A phenylalanine sits in a loop of this target, an integrase from Pseudomonadaceae, offering its aromatic ring on a surface otherwise rich in arginines. The binder is a helical miniprotein of 68 residues. Every structure and outcome here comes from a computer prediction, with no laboratory measurement behind it.

Target sequence: MHPLVEAVHHSTKRYRKKGGKANRRQQHARMIKFSQFCAAEGLNSPQQIGARQVIRYWRTEPMMRLADKTLENHYYALVILWELCGKSGTPPRPFMKAEREQRSQP

Starting binder: SEPSEDDLLPFERRYMEDVLRRARAGRVSLKEFKAALQWLRVIADDPDASPETRRLAREMEAELRRMQ

Computed backbone of the complex, before any changes:
């Protein structure tokens, strides 16, 4: 297991155990998926994860294909991850389909 | 001369231009205004983005800040 992914697992293990089992498992899986993306980008620790990794993640083809509700729930998983990793603020939000397809208005 | 991975996608540029247009008309919520500023700052400070992209992001950010 990549060291970054392992560290994220460790930091999020307690979160997975709280509350409704299915929702927290799904959100935890989304946090891990993002950490795997960061690992593939060459990052080695959670401290290296920044807003630019989040922006790049939203630009990936799998993320672009998600329904808006699913993408929004993925964003909420990253908001929780930010909190669990002790980061300030929130990650940058993704663009919804209407925002991506919006034409300039006169 | 090669496009950078971190350069603006066409829809991102259109979206930010639209945010600027709506902000000039007073049609942007505080939440969307702050989200746009954060997004532009991330691009403006991204060393892997092209100089043109960083400059454009800085210009858009500056315009939004003048509306505060």
């Amino acid at each position: 297991m990549h060291p970054l992914v392992e560290a994220v697992h460790h930091s999020t293990k307690r979160y997975r155990k709280k509350g409704g089992k299915a929702n927290r498992r799904q959100q935890h899986a989304r946090m891990i998926k993002f950490s795997q993306f960061c690992a593939a980008e060459g990052l080695n620790s959670p401290q290296q994860i920044g807003a630019r990794q989040v922006i790049r993640y939203w630009r990936t083809e799998p993320m672009m294909r998600l329904a808006d509700k699913t993408l929004e729930n993925h964003y909420y998983a990253l908001v929780i991850l930010w909190e669990l990793c002790g980061k300030s603020g929130t990650p940058p939000r993704p663009f919804m389909k209407a925002e991506r397809e919006q034409r300039s208005q006169p | 001369s090669e496009p950078s991975e971190d350069d603006l996608l066409p829809f991102e540029r259109r979206y930010m231009e639209d945010v600027l247009r709506r902000a000039r008309a007073g049609r942007v919520s505080l939440k969307e205004f702050k989200a746009a500023l954060q997004w532009l700052r991330v691009i403006a400070d991204d060393p892997d983005a092209s100089p043109e992209t960083r400059r454009l992001a800085r210009e858009m950010e500056a315009e939004l800040r003048r509306m505060q």

That phenylalanine is the target's Phe95. In the starting model, the binder's first two helices gather around it, while the binder's acidic loops face the target's Arg52, Arg56 and Arg59. Each trial makes substitutions in the baseline, the best binder so far, which begins as this starting design.

## Trial 1: Asp18 and Trp39

With D18Q and W39H, is binding to the target tightened or loosened? Loosened, according to the prediction. In the binder's first helix, Asp18 hydrogen-bonds to the target's Gln102, which Gln18 only grazes. In the second helix, His39 still lies against the target's Ile55 and Phe95, as Trp39 does, but the binder's Met16 loses touch with Phe95. Either the missing hydrogen bond or the smaller, more polar ring could be responsible.

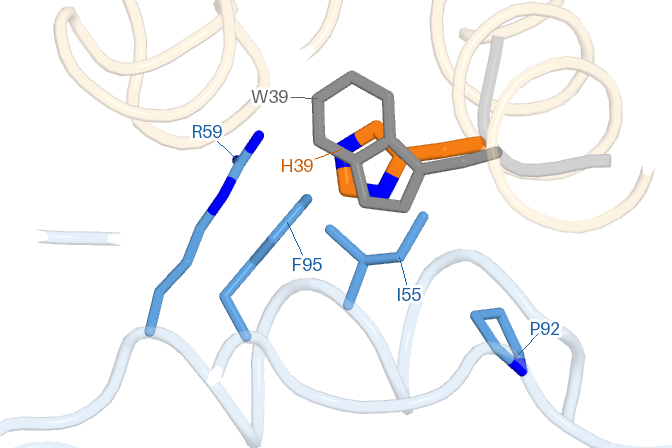
W39H near the target's Ile55, Arg59, Pro92 and Phe95, with the old side chain gray, the new one orange and target residues blue. Dashes in these pictures mark polar contacts in a single prediction; the discussion ignores those that don't recur across predictions.

## Trial 2: Asp48 and Glu63

What is the call on D48S with E63Q: keep, cut or indifferent? Keep, as predicted binding improves. The binder's loop residue Asp48 forms salt bridges with the target's Arg52 and Arg56, while Ser48 hydrogen-bonds to Arg56. Position 63, in the third helix, makes no lasting target contact in either form. Giving up salt bridges does not obviously explain a gain, and neither substitution can be credited alone. Both enter the baseline.

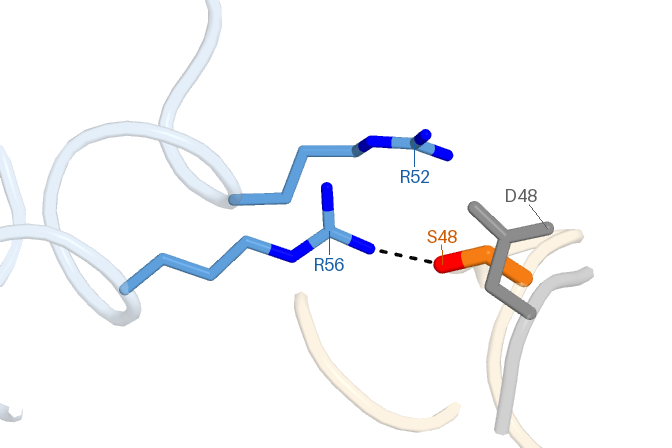
D48S beside the target's Arg52 and Arg56.

## Trial 3: Asp7 and Asp46

Up, down or flat: where do D7Q and D46N send binding? Sharply down, in the model. Gln7 preserves the binder's backbone hydrogen bond to the target's Arg59. In the loop after the second helix, Asp46 pairs with the target's Arg52 and Arg56, whereas neutral Asn46 only hydrogen-bonds to and rests on Arg52. The binder's Val42 and Pro47 also leave Arg52, although its Asp6 gains a salt bridge there. Removing two negative charges opposite arginines is a plausible cause.

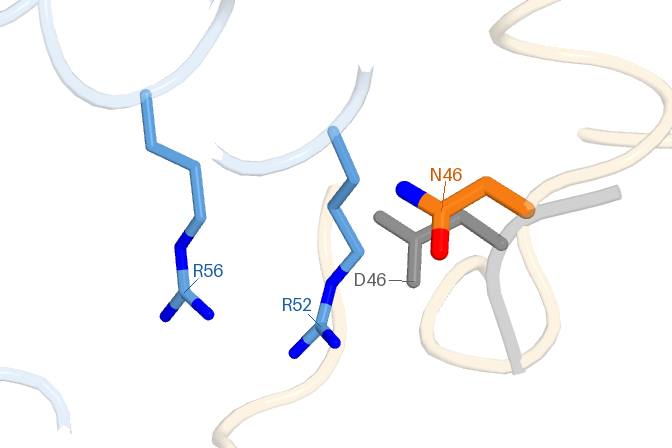
D46N beside the target's Arg52 and Arg56.

## Trial 4: Asp7

Does D7A tighten or loosen binding? The prediction is much looser. Asp7, in the binder's opening loop, hydrogen-bonds to the target's Arg59 through its backbone, and Ala7 hardly reaches that residue. Alanine has the same backbone atoms, so the effect is presumably indirect: aspartate may shape the loop or attract the positive surface. Charge would also fit the previous trial, where glutamine keeps the bond.

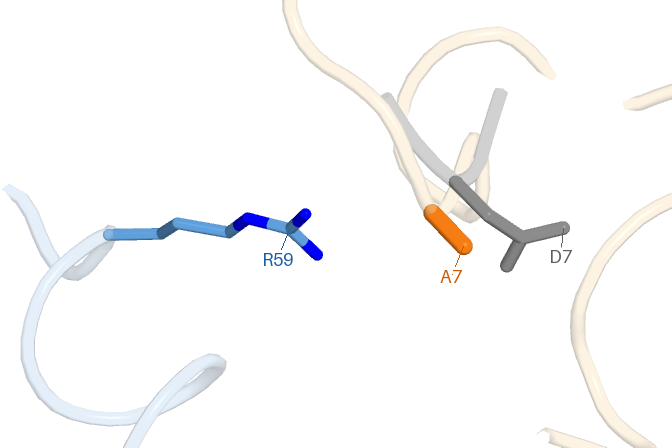
D7A next to the target's Arg59.

## Trial 5: Ile43 and Ser48

Should I43T with S48Q be kept, cut or met with indifference? Cut, since computed binding is far worse. In the baseline, the binder's Ile43 rests on the target's Ile55 from the second helix, and Ser48 hydrogen-bonds to the target's Arg56. The variant cannot be placed reliably, so its contacts are unknown. Threonine may weaken a hydrophobic contact, or glutamine may be too long for the loop position.

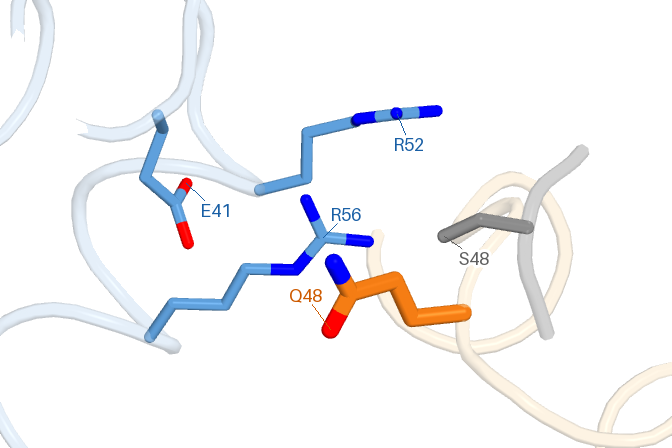
S48Q, overlaid on the baseline's pose, with the target's Glu41, Arg52 and Arg56.

## Trial 6: Ala35

Is binding up, down or flat with A35Y? Down, by prediction. Ala35, in the binder's second helix, just brushes the target's Arg93. Tyr35 hydrogen-bonds to that residue's backbone and lies against both Arg93 and Phe95. However, the binder's Tyr15 loses its hydrogen bond to Arg93, and Met16 comes off Phe95. The new ring seems to gain its contacts at its neighbors' expense.

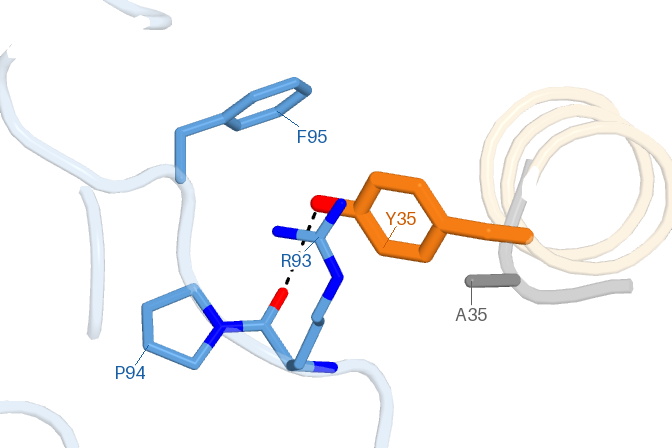
A35Y with the target's Arg93, Pro94 and Phe95.

## Trial 7: Phe11 and Met60

With F11S and M60F, is the hold on the target tighter or looser? Far looser, as modelled. From the binder's first helix, Phe11 nestles against the target's Met64, Phe95 and Arg100, while Ser11 merely skims Arg100. The binder's Leu9, Glu12 and Tyr15 also lose contacts. Position 60, in the third helix, has no stable target contact either way. The missing ring is the likelier cause, though it is not tested alone.

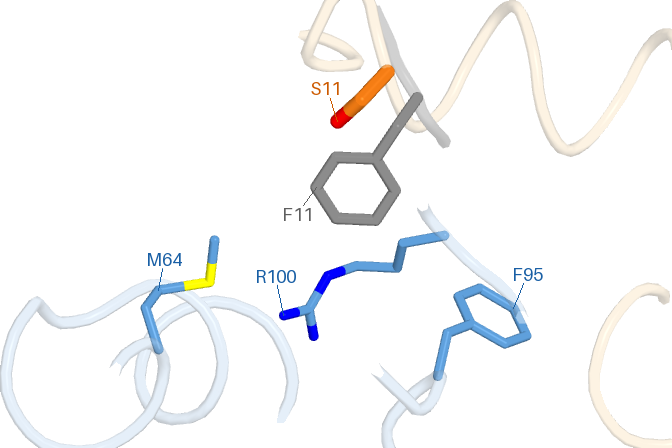
F11S among the target's Met64, Phe95 and Arg100.

## Trial 8: Trp39

Keep, cut or indifferent on W39Y? Cut, because expected binding falls steeply. Tyr39 touches the target's Ile55 and Phe95 just as tryptophan does, yet the binder's Met16 again parts from Phe95, as it does in the variant with His39. An aromatic ring alone is apparently not enough. Tryptophan's broad double ring probably fills this space more fully and supports the packing beside it.

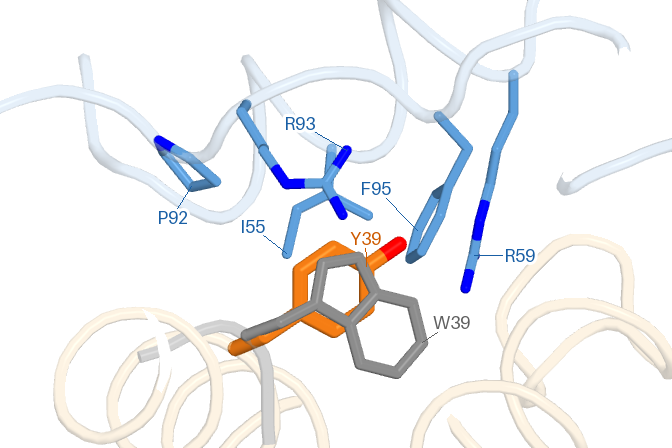
W39Y with the target's Ile55, Arg59, Pro92, Arg93 and Phe95.

## Trial 9: Glu12 and Arg14

Do E12K and R14G move binding up, move it down or leave it flat? The prediction goes a long way down. In the binder's first helix, Glu12 forms a salt bridge with the target's Arg59 and leans on Phe95, while Arg14 lightly touches Arg100 and Gln102. No trustworthy arrangement emerges for the variant. Lysine would bring a positive charge toward an arginine, and glycine tends to destabilize helices, so both could contribute.

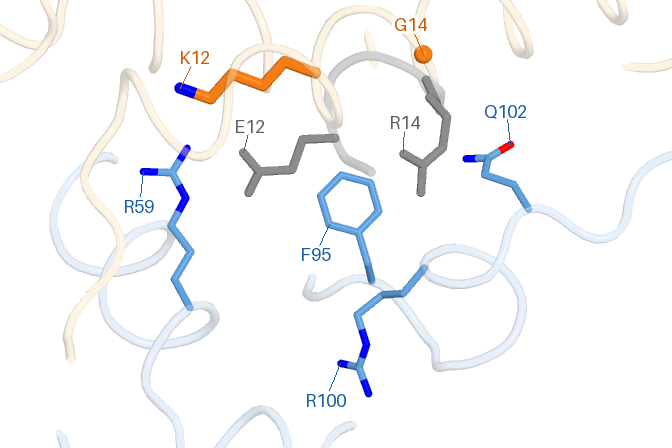
E12K and R14G, overlaid on the baseline's pose, with the target's Arg59, Phe95, Arg100 and Gln102.

## Trial 10: Asp7 and Leu8

Is binding tightened or loosened by D7H and L8R? Greatly loosened, the model suggests. The binder's Asp7 makes its backbone hydrogen bond to the target's Arg59, and Leu8 sits at that arginine's edge. The variant's position on the target is too uncertain to read. Removing an acid and adding an arginine makes this loop more positive, which probably suits the basic surface poorly.

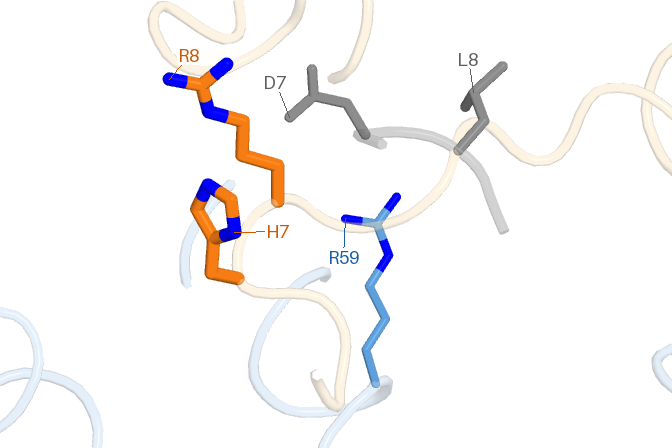
D7H and L8R, overlaid on the baseline's pose, near the target's Arg59.

## Trial 11: Glu12

What is the verdict on E12L: keep, cut or indifferent? Cut, with predicted binding much weaker. The binder's Glu12 both pairs with the target's Arg59 and lies against Phe95, and with leucine the model finds no convincing complex. Leucine could offer nonpolar contact but no salt bridge. Together with the Lys12 variant, this suggests that the negative charge matters here.

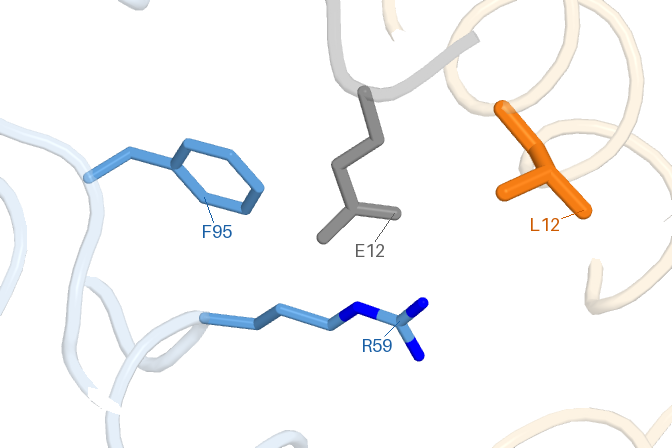
E12L, overlaid on the baseline's pose, with the target's Arg59 and Phe95.

## Trial 12: Ile43

Up, down or flat for I43Y? Well down, as computed. The binder's Ile43 sits on the target's Ile55, whereas Tyr43 lies along Arg59 and hydrogen-bonds to it. The binder's Arg14 and Trp39 gain contacts, but its Tyr15 leaves the target's Glu99 and Met16 leaves Phe95. A compact nonpolar side chain seems to fit best, a reading consistent with the Thr43 variant.

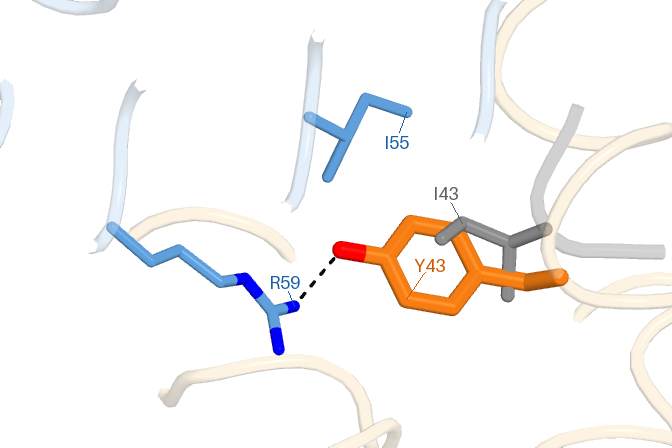
I43Y with the target's Ile55 and Arg59.

## Trial 13: Asp18

With D18S, does binding tighten or loosen? It is predicted to tighten. In the current baseline, the binder's Asp18 only grazes the target's Gln102, while Ser18 hydrogen-bonds to it. The binder's Pro47 loses contact with the target's Arg52, but the design still comes out ahead. A short hydroxyl may meet Gln102 more comfortably than aspartate or the longer glutamine tried earlier. D18S joins the baseline.

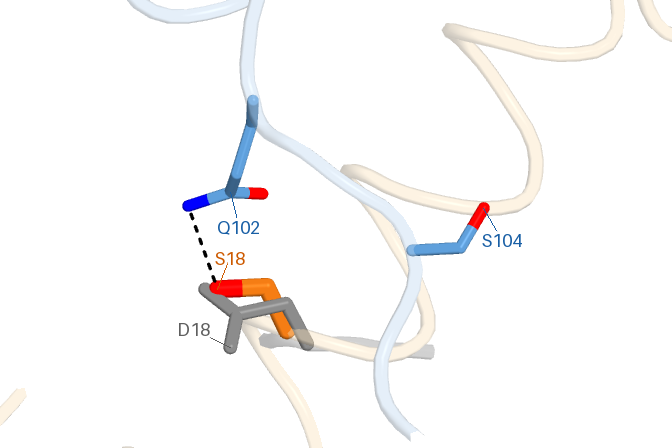
D18S near the target's Gln102 and Ser104.

## Trial 14: Met16 and Val42

Are M16A and V42M a keep, a cut or a matter of indifference? A cut, as modelled binding worsens greatly. The binder's Met16 touches the target's Phe95, and Val42 fits against the target's Ala51, Arg52 and Ile55. The variant has no dependable placement. Alanine may leave a gap at one site and methionine may crowd the other, but their effects cannot be separated.

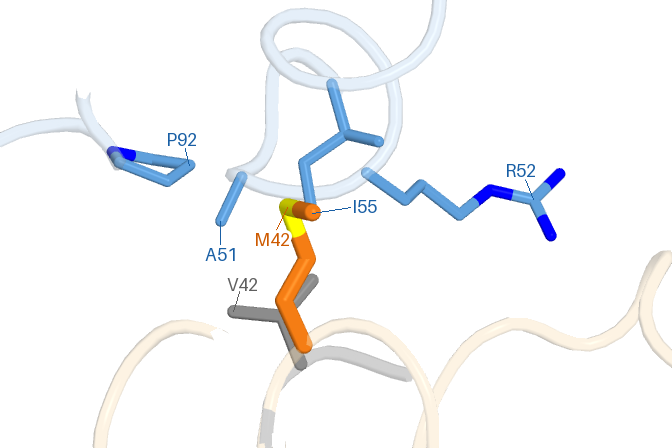
V42M, overlaid on the baseline's pose, with the target's Ala51, Arg52, Ile55 and Pro92.

## Trial 15: Ala35 and Glu59

Do A35S and E59R take binding up or down, or leave it flat? Far down, by prediction. Like alanine, the binder's Ser35 scarcely meets the target's Arg93. The binder's own position 59, in its third helix, makes no persistent target contact with either charge. Elsewhere, its Ile43 loses the target's Ile55 and its Ser48 loses Arg56. Contacts at the substituted positions do not explain the drop.

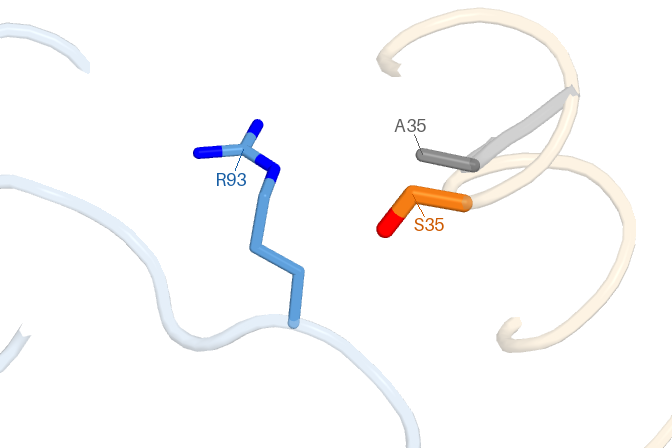
A35S, from the double variant, beside the target's Arg93.

## Trial 16: Ala35

With A35S alone, is binding tightened or loosened? Much loosened in the model, so the previous drop does not require E59R. Ser35 still only brushes the target's Arg93, but the binder's Ile43 and Ser48 lose the same contacts, and Tyr15 loses its hydrogen bond to Arg93. The binder's Asp6 gains a salt bridge to the target's Arg56, while its Lys31 presses against the like-charged Arg93. Since tyrosine also does worse, small, helix-favoring alanine may be what lets the surrounding side chains settle.

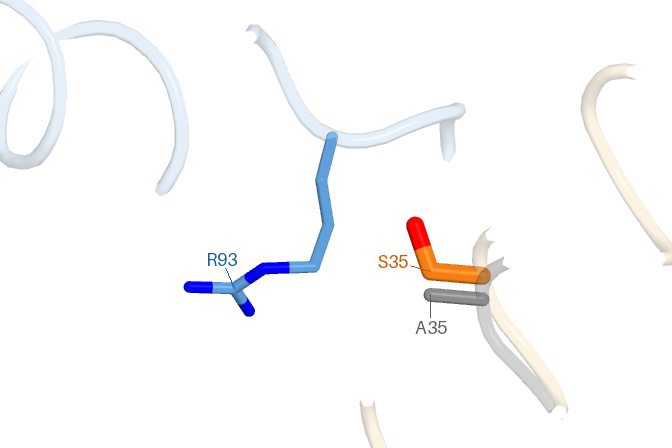
A35S on its own beside the target's Arg93.

## What the target asks of a binder

The best design carries D18S, D48S and E63Q. Its predicted binding is far better than that of the start, and its interface is modelled with confidence.

Final binder: SEPSEDDLLPFERRYMESVLRRARAGRVSLKEFKAALQWLRVIADDPSASPETRRLAREMEAQLRRMQ

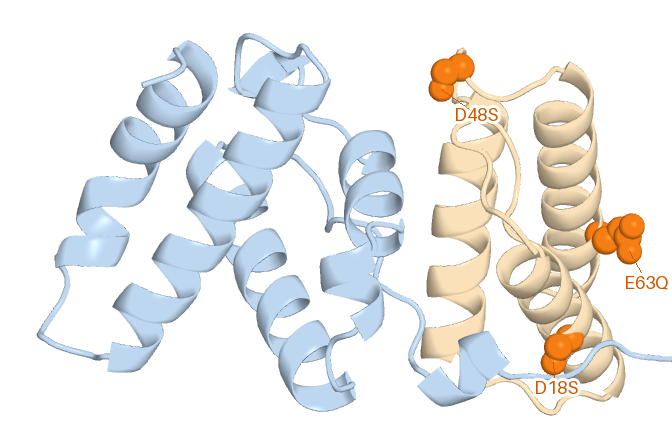
The final complex, with the target pale blue, the binder pale orange and side chains that differ from the start as orange spheres.

The predictions favor a close-fitting hydrophobic cluster over the target's Phe95 and Ile55. The binder supplies it with aromatic Phe11 and Tyr15, flexible Met16, broad Trp39, and compact Val42 and Ile43, with a small alanine at position 35. Trp39, Ile43 and Ala35 have the most direct support, because each is tested alone.

Around that cluster, the models prefer acids near the target's arginines: the binder's Asp7 and Glu12 by Arg59 and, less certainly, Asp46 by Arg52. Short polar side chains suit the edges. The binder's Ser18 hydrogen-bonds to the target's Gln102, and Ser48 to Arg52 and Arg56, although the benefit of Ser48 is never separated from that of E63Q.

The predictions argue against shrinking the large aromatic residues, removing the acids at positions 7 and 12, or adding positive charge near the target's Arg59. They also disfavor bulky rings at binder positions 35 and 43, where new contacts come with the loss of existing ones around the target's Phe95.